Q: How does a nanobody grip a patch where greasy helix and strand side chains lie among polar and charged ones? Covering the first sheds water favorably, but burying the second without partners has a cost. The target is a YlxR family protein from an unclassified Spiroplasma.

Target sequence: MAKQKLVYRQCIVTKVVVLRSELIRVVKTKQEQVLVDLNYCLAGKGAYVKREVAIIEKMQKKQLLEKIFKTQIVDNIYLLLLKVVKEQEHSN

Starting nanobody: QLQLVESGGGLVQAGGSMRLSCAASRNVRLDGMGWHRQAPGKQRELVAKIFLDITYYADSVKGRFTISRDNTKNTVYLQMNSLKVEDTAVYYCAALDYTTGKSYWGQGTQVTVSS

Co-folded model of the target and the binder:
């Protein structure tokens, strides 16, 4: 019963396994769209990253999403990730 | 579910200016917002888009049109200066929700530039 409440995933930057709730999911859909999956509910290939500005900036610099999804990533996705994390820090 | 309503279109003389507005039914601060236009007998084309503070303009309007937003009013604007007859079209507001992949379109507003 408790297993279904706790989901763990590895951050693609740090390689550390943490609770999924500590991570943002980025998904590549079958339609080749790259989306920020805030609720962990979209179908597609997922990648998870810690909710920290420095870690997201490192992910962008190393082009990890491009490597994992094997596609060009528009800068808007990285900017959206940064915006989401910064707003969560201010809203608690 | 997002509704977009354009306004501000009408008749204007060449060389004139006009501002279009797009009212959104929810906060669109994190959406990719844009303006497209469709002239009679032509395909719909991208005019301008804005995401956060990053903008893009089609070459045909660069330097003449400015996209902007007022997040307190959930409104996106297109300021059109130095209008040409070639700018005559129905102008559509569009939004892309990067968290669902859904696109939304307004009904369009007619802009007619007379010489």
């Amino acid at each position: 019963m408790a297993k279904q409440k706790l989901v763990y995933r590895q951050c693609i930057v740090t390689k550390v396994v943490v609770l999924r709730s500590e991570l943002i999911r980025v998904v590549k859909t079958k339609q080749e769209q790259v989306l920020v999956d805030l609720n962990y509910c979209l179908a597609g290939k997922g990648a998870y990253v810690k909710r920290e500005v420095a870690i997201i900036e490192k992910m962008q610099k190393k082009q990890l999403l491009e490597k994992i999804f094997k596609t060009q990533i528009v800068d808007n996705i990285y900017l959206l990730l940064l915006k989401v994390v910064k707003e969560q820090e201010h809203s608690n | 579910q997002l509704q977009l309503v354009e306004s501000g279109g009408g008749l204007v003389q060449a060389g004139g200016s006009m501002r279009l507005s797009c009212a959104a039914s929810r906060n669109v601060r994190l959406d990719g917002m844009g303006w497209h236009r469709q002239a009679p007998g032509k395909q719909r084309e991208l005019v301008a888009k804005i995401f956060l503070d990053i903008t893009y303009y089609a070459d045909s309007v660069k330097g003449r049109f400015t996209i902007s937003r007022d997040n307190t009013k959930n409104t996106v604007y297109l300021q059109m200066n130095s209008l040409k007859v070639e700018d005559t079209a129905v102008y559509y507001c569009a939004a892309l929700d990067y968290t669902t992949g859904k696109s939304y379109w307004g009904q369009g507003t007619q802009v007619t530039v007379s010489s």

A: It has to match both shape and chemistry, and the start has no reliably modelled pose. Every structure and outcome here is computed, and none is measured. Numbering runs sequentially along each chain and follows no antibody scheme.

Q: The first round is L30→R, in the binder's CDR1. Might this variant be expected to bind more poorly?

A: No; binding should be similar. Neither leucine nor arginine yields a dependable pose, so contacts offer no explanation. The start remains the incumbent, the best design so far.

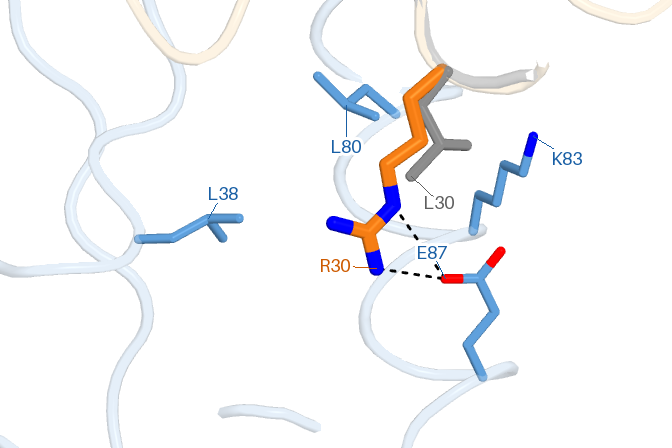
L30→R near target L38, L80, K83 and E87, with the old side chain gray, the new one orange and target residues blue. The close-ups each come from a single predicted structure, whose polar contacts are dashed; the text counts only contacts that most of the models share.

Q: Would G101→T, in CDR3, bind more weakly than the incumbent, or more strongly?

A: More weakly, the prediction says. Threonine adds bulk and restricts the backbone, but with both poses uncertain, that reason is a guess.

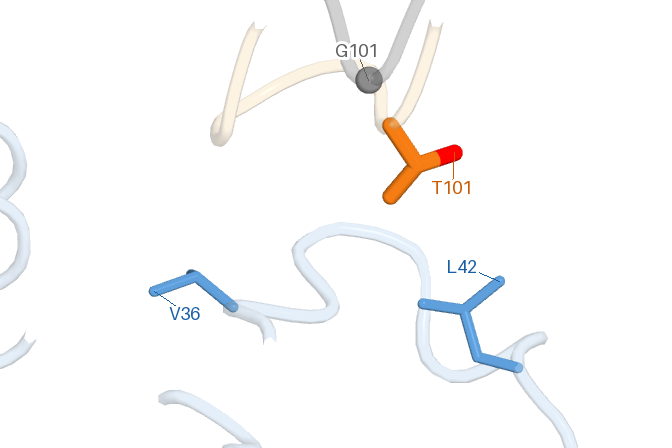
G101→T near target V36 and L42, with the old binder laid onto the new pose.

Q: How does L30→Y + F51→L, spanning CDR1 and CDR2, change affinity?

A: It raises predicted affinity, and a credible pose appears. Binder Y30 rests against target L80 and V84 and hydrogen-bonds to E87, while binder L51 meets target N76. Tyrosine's ring and hydroxyl plausibly suit this mixed helix face, though neither edit can take sole credit. Both carry forward.

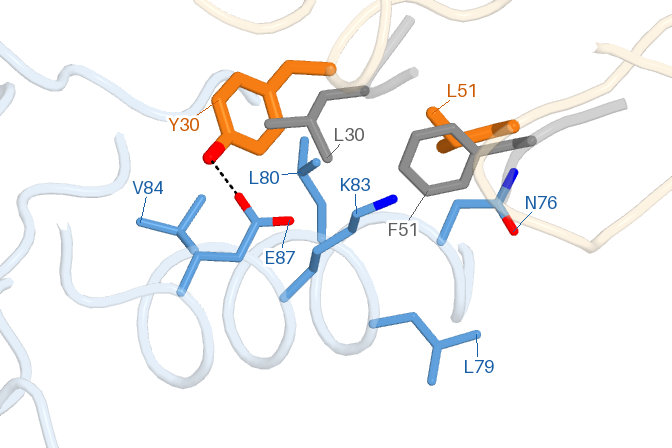
L30→Y + F51→L along target N76, L79, L80, K83, V84 and E87.

Q: Judge Y98→E, in CDR3: does binding drop?

A: Yes, it is predicted to drop steeply. Binder Y98 makes a backbone-to-backbone hydrogen bond with target V36 and lies against I77 and L80. With glutamate the pose becomes uncertain, perhaps because a charge is poorly accommodated beside those nonpolar residues.

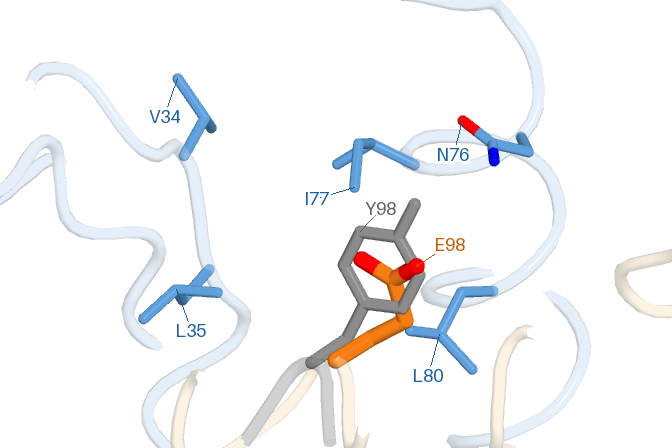
Y98→E among target V34, L35, N76, I77 and L80.

Q: Where does Y30→W + T100→I land relative to the incumbent?

A: Below it in predicted binding, and without a convincing pose. Tryptophan lacks the hydroxyl that reaches target E87, while binder T100, in CDR3, only grazes target L35 and L42. Either edit could be responsible.

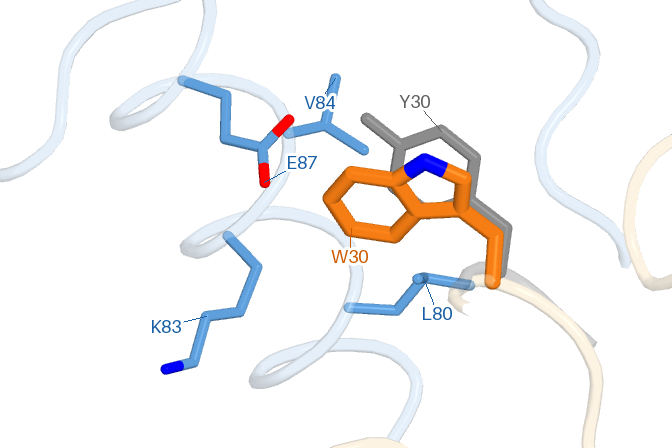
Y30→W beside target L80, K83, V84 and E87.

Q: Might Y30→D + Y98→V be expected to bind more poorly?

A: Yes, far poorer binding is expected, and no clear pose remains. The rings covering target I77, L80 and V84 both go, and aspartate may repel target E87. The two effects cannot be separated.

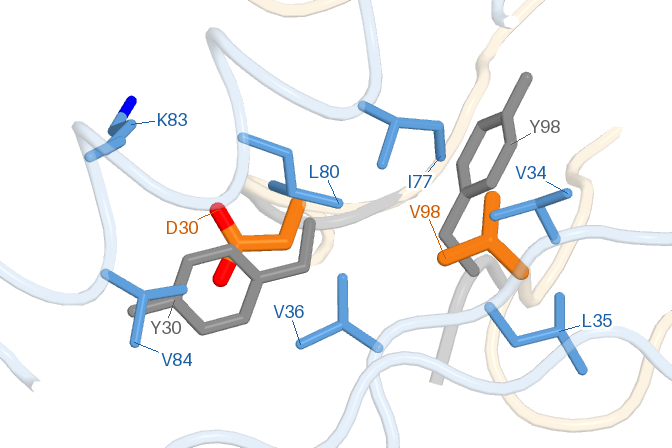
Y30→D + Y98→V laid onto the earlier pose, near target V36, I77, L80, K83 and V84.

Q: Would L96→F, in CDR3, bind more weakly or more strongly?

A: More strongly, as modelled. Binder L96 just brushes target Q33, whereas F96 settles against target L35. The broader ring probably covers that nonpolar strand residue better. This variant becomes the incumbent.

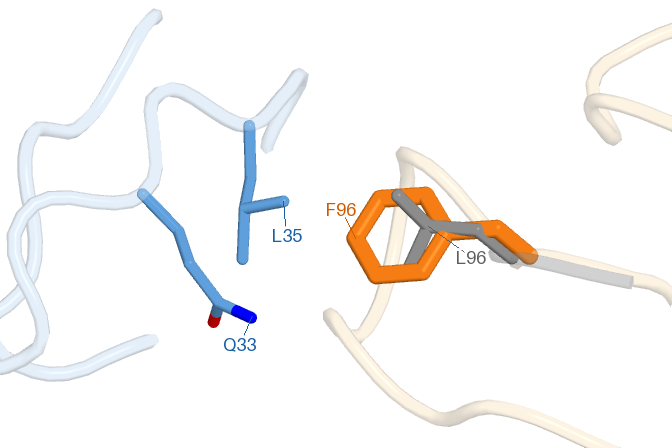
L96→F beside target Q33 and L35.

Q: How does Y30→F change affinity?

A: It leaves predicted affinity about unchanged. In the incumbent, Y30 contacts target L38, L80, K83, V84 and E87, hydrogen-bonding to the last. F30 only skims L80, K83 and E87, but binder L51 gains contact with target L80, which may compensate. The hydroxyl seems dispensable, although the incumbent keeps its tyrosine.

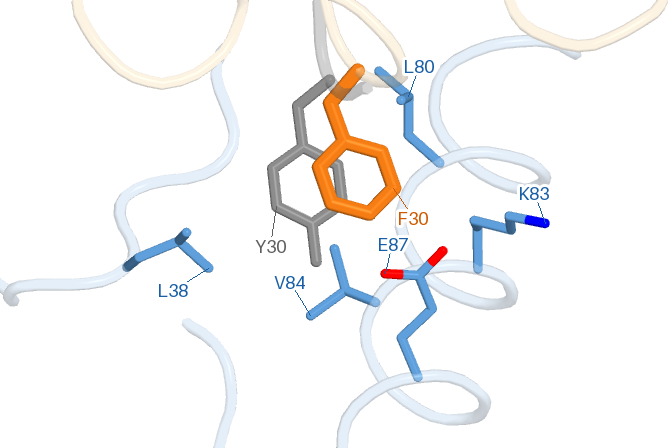
Y30→F among target L38, L80, K83, V84 and E87.

Q: Judge T99→Y, in CDR3: does binding drop?

A: Yes, computed binding drops sharply. Binder T99 sits against target L38, and tyrosine reaches V36 and V84 as well. However, binder R29 loses its salt bridge to target E87, and binder Y30 loses target V84. The large ring appears to gain its contacts at its neighbors' expense.

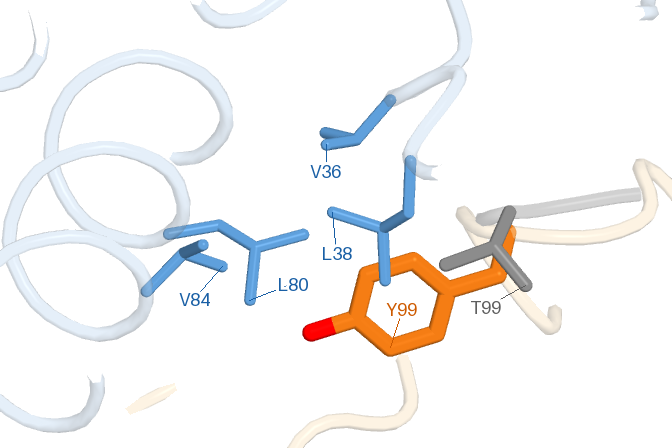
T99→Y among target V36, L38, L80 and V84.

Q: Where does T99→S land relative to the incumbent?

A: Far below it, by prediction, with the pose in doubt. Serine keeps the hydroxyl but lacks the methyl group that may support contact with target L38. With both a larger and a smaller residue faring badly, threonine looks like a close fit.

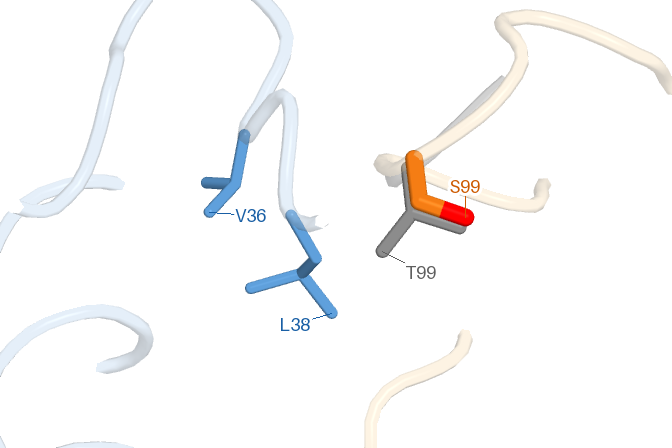
T99→S beside target V36 and L38.

Q: Might F96→S + G101→S be expected to bind more poorly?

A: Yes, much poorer binding is expected, and the binder cannot be placed reliably. It loses the ring on target L35 and adds a side chain where glycine lightly meets target Q33 and L35. Either could unsettle contact with that strand.

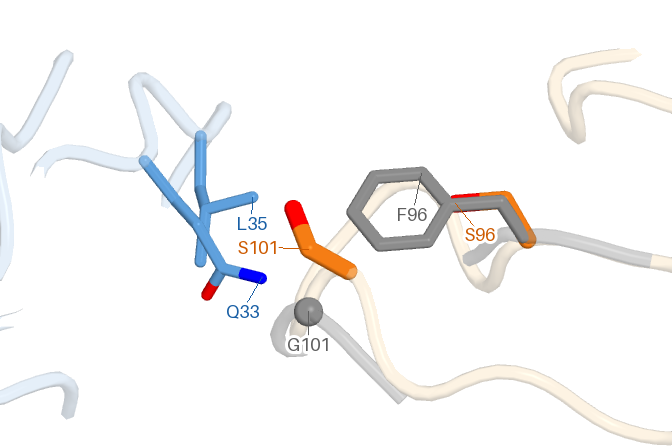
F96→S + G101→S laid onto the earlier pose, beside target Q33 and L35.

Q: Would Y30→M + G101→L bind more weakly or more strongly?

A: Far more weakly, according to the prediction, again with no settled pose. Flexible methionine may replace the ring poorly on the target helix, and leucine may crowd target Q33 and L35. This round isolates neither.

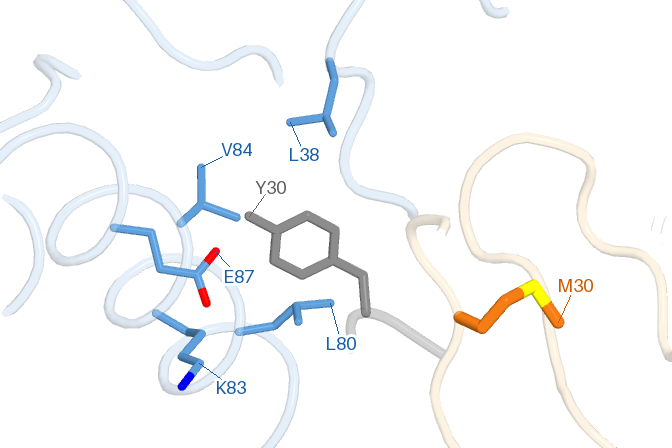
Y30→M laid onto the earlier pose, among target L38, L80, K83, V84 and E87.

Q: How does L52→G, in CDR2, change affinity?

A: It is expected to change little. Binder L52 lies across target L79, L80 and K83, while glycine keeps only a faint touch on L79. The contacts do not explain why that loss costs so little. Leucine stays.

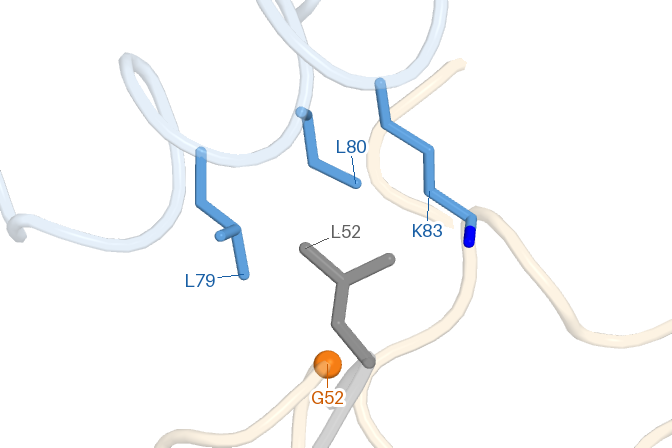
L52→G beside target L79, L80 and K83.

Q: Judge L51→F + Y56→D, both in CDR2: does binding drop?

A: No, predicted binding climbs, and both edits enter the incumbent. The restored F51 keeps target N76 and adds L80, while binder position 56 has no lasting contact before or after. Binder Y98 trades target L80 for N76, and binder I54 loses its packing against target L79. Fuller coverage by the ring may help, but aspartate could contribute indirectly.

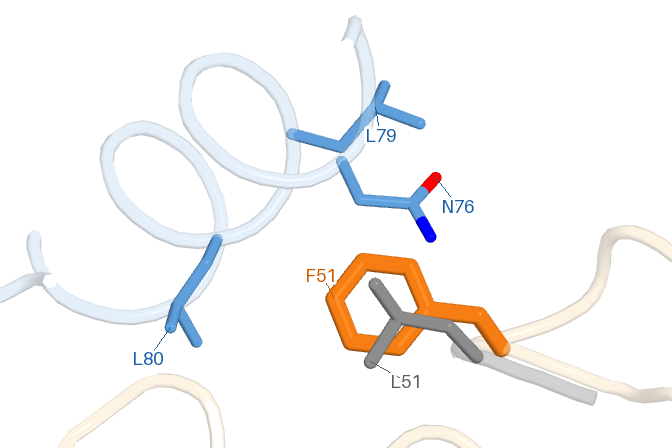
L51→F beside target N76, L79 and L80.

Q: Where does I54→L + F96→I, in CDR2 and CDR3, land?

A: Far below the incumbent in modelled binding. Binder L54 firms up a marginal contact with target L79, and binder R29 and Y30 gain target K83. Yet where F96 now lightly touches target Q33 and L35, I96 brushes only Q33. Losing the ring may matter, but these contacts hardly explain so large a fall.

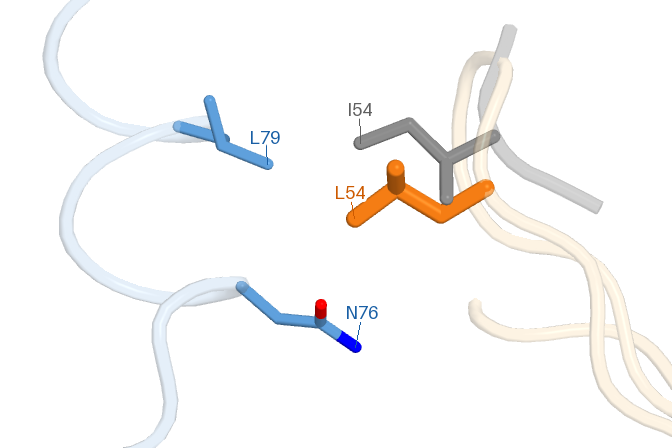
I54→L beside target N76 and L79.

Q: Might G32→E, in CDR1, be expected to bind more poorly?

A: No; it is expected to bind better. Glycine has no consistent target contact, whereas glutamate hydrogen-bonds to target N76. It probably supplies a partner for a polar group that the binder's rings partly cover. E32 carries forward.

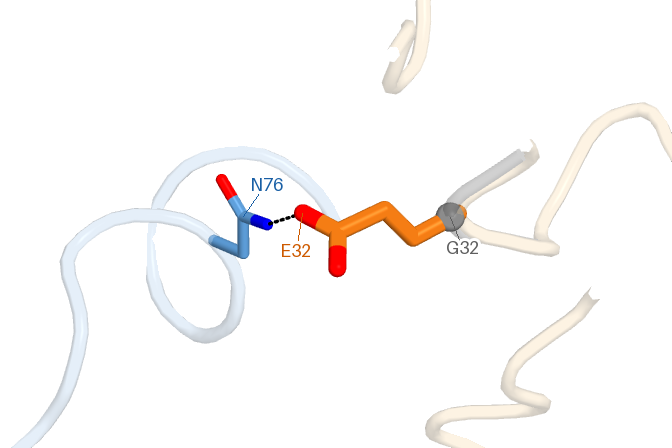
G32→E beside target N76.

Q: Would F51→W bind more weakly or more strongly?

A: Much more weakly, as computed. Binder F51 now rests on target N76 and L79, while tryptophan meets N76, I77 and L80. Binder Y30, L52 and F96 gain packing on target K83, L80 and L35 respectively, though Y30 loses target L38. Binder E32 and Y98 both lose their hydrogen bonds to target N76, suggesting that extra packing cannot repay the disrupted polar pairing.

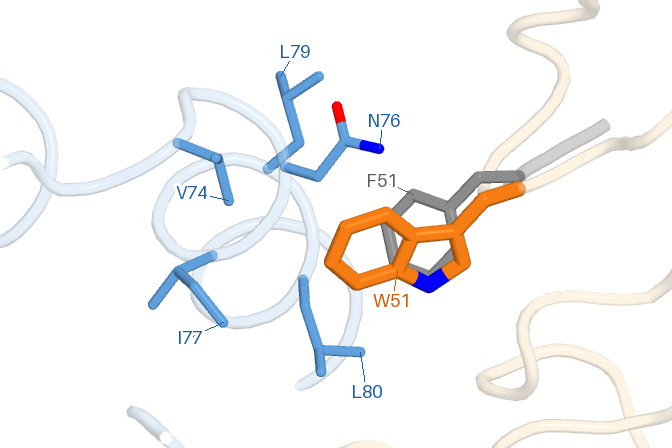
F51→W among target V74, N76, I77, L79 and L80.

Q: How does Y98→L change affinity?

A: It lowers predicted affinity. Leucine keeps the backbone bond to target V36 and touches L80, but gives up tyrosine's hydrogen bond to target N76 and its packing on N76 and I77. A nonpolar side chain apparently does only part of the job, so Y98 stays.

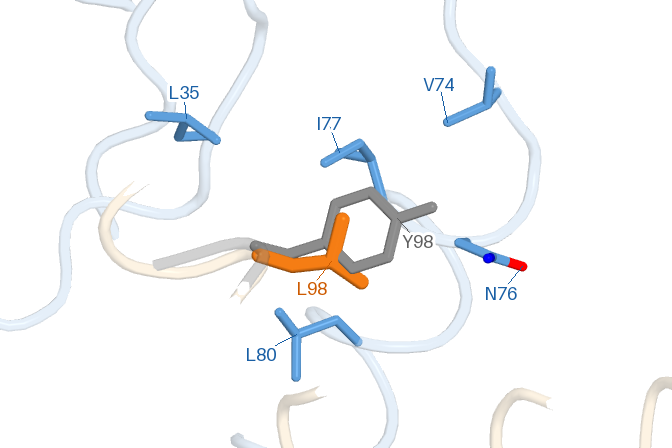
Y98→L among target L35, V74, N76, I77 and L80.

Q: Which design is best overall?

A: The one carrying L30→Y + G32→E + Y56→D + L96→F, with position 51 back at phenylalanine. It is predicted to bind far better than the start, and its interface is modelled with confidence.

Its sequence: QLQLVESGGGLVQAGGSMRLSCAASRNVRYDEMGWHRQAPGKQRELVAKIFLDITDYADSVKGRFTISRDNTKNTVYLQMNSLKVEDTAVYYCAAFDYTTGKSYWGQGTQVTVSS

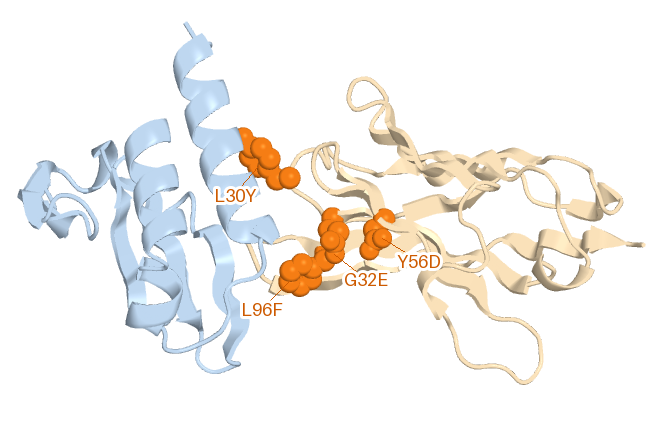
The whole final complex, with the target pale blue, the binder pale orange and side chains that differ from the start as orange spheres.

Q: What does this target want from a binder?

A: Along the target helix, the predictions favor aromatic rings with polar partners alongside. Binder position 30 suits tyrosine or phenylalanine near target L80, with binder R29 pairing with target E87. Around target N76, they favor binder F51 for packing, E32 for a hydrogen bond and Y98 for both.

On the target's strand and adjoining loop, they favor binder F96 near target L35 and compact T99 against target L38. Binder Y98 and G101 add backbone hydrogen bonds to target V36 and Q33 respectively. Binder L52 makes contacts but seems expendable.

They disfavor tryptophan at binder position 51, glutamate or leucine at 98, tyrosine or serine at 99, and threonine in place of G101. Added bulk fares poorly when it displaces the polar bonds to target N76 or E87, even if it touches more of the target.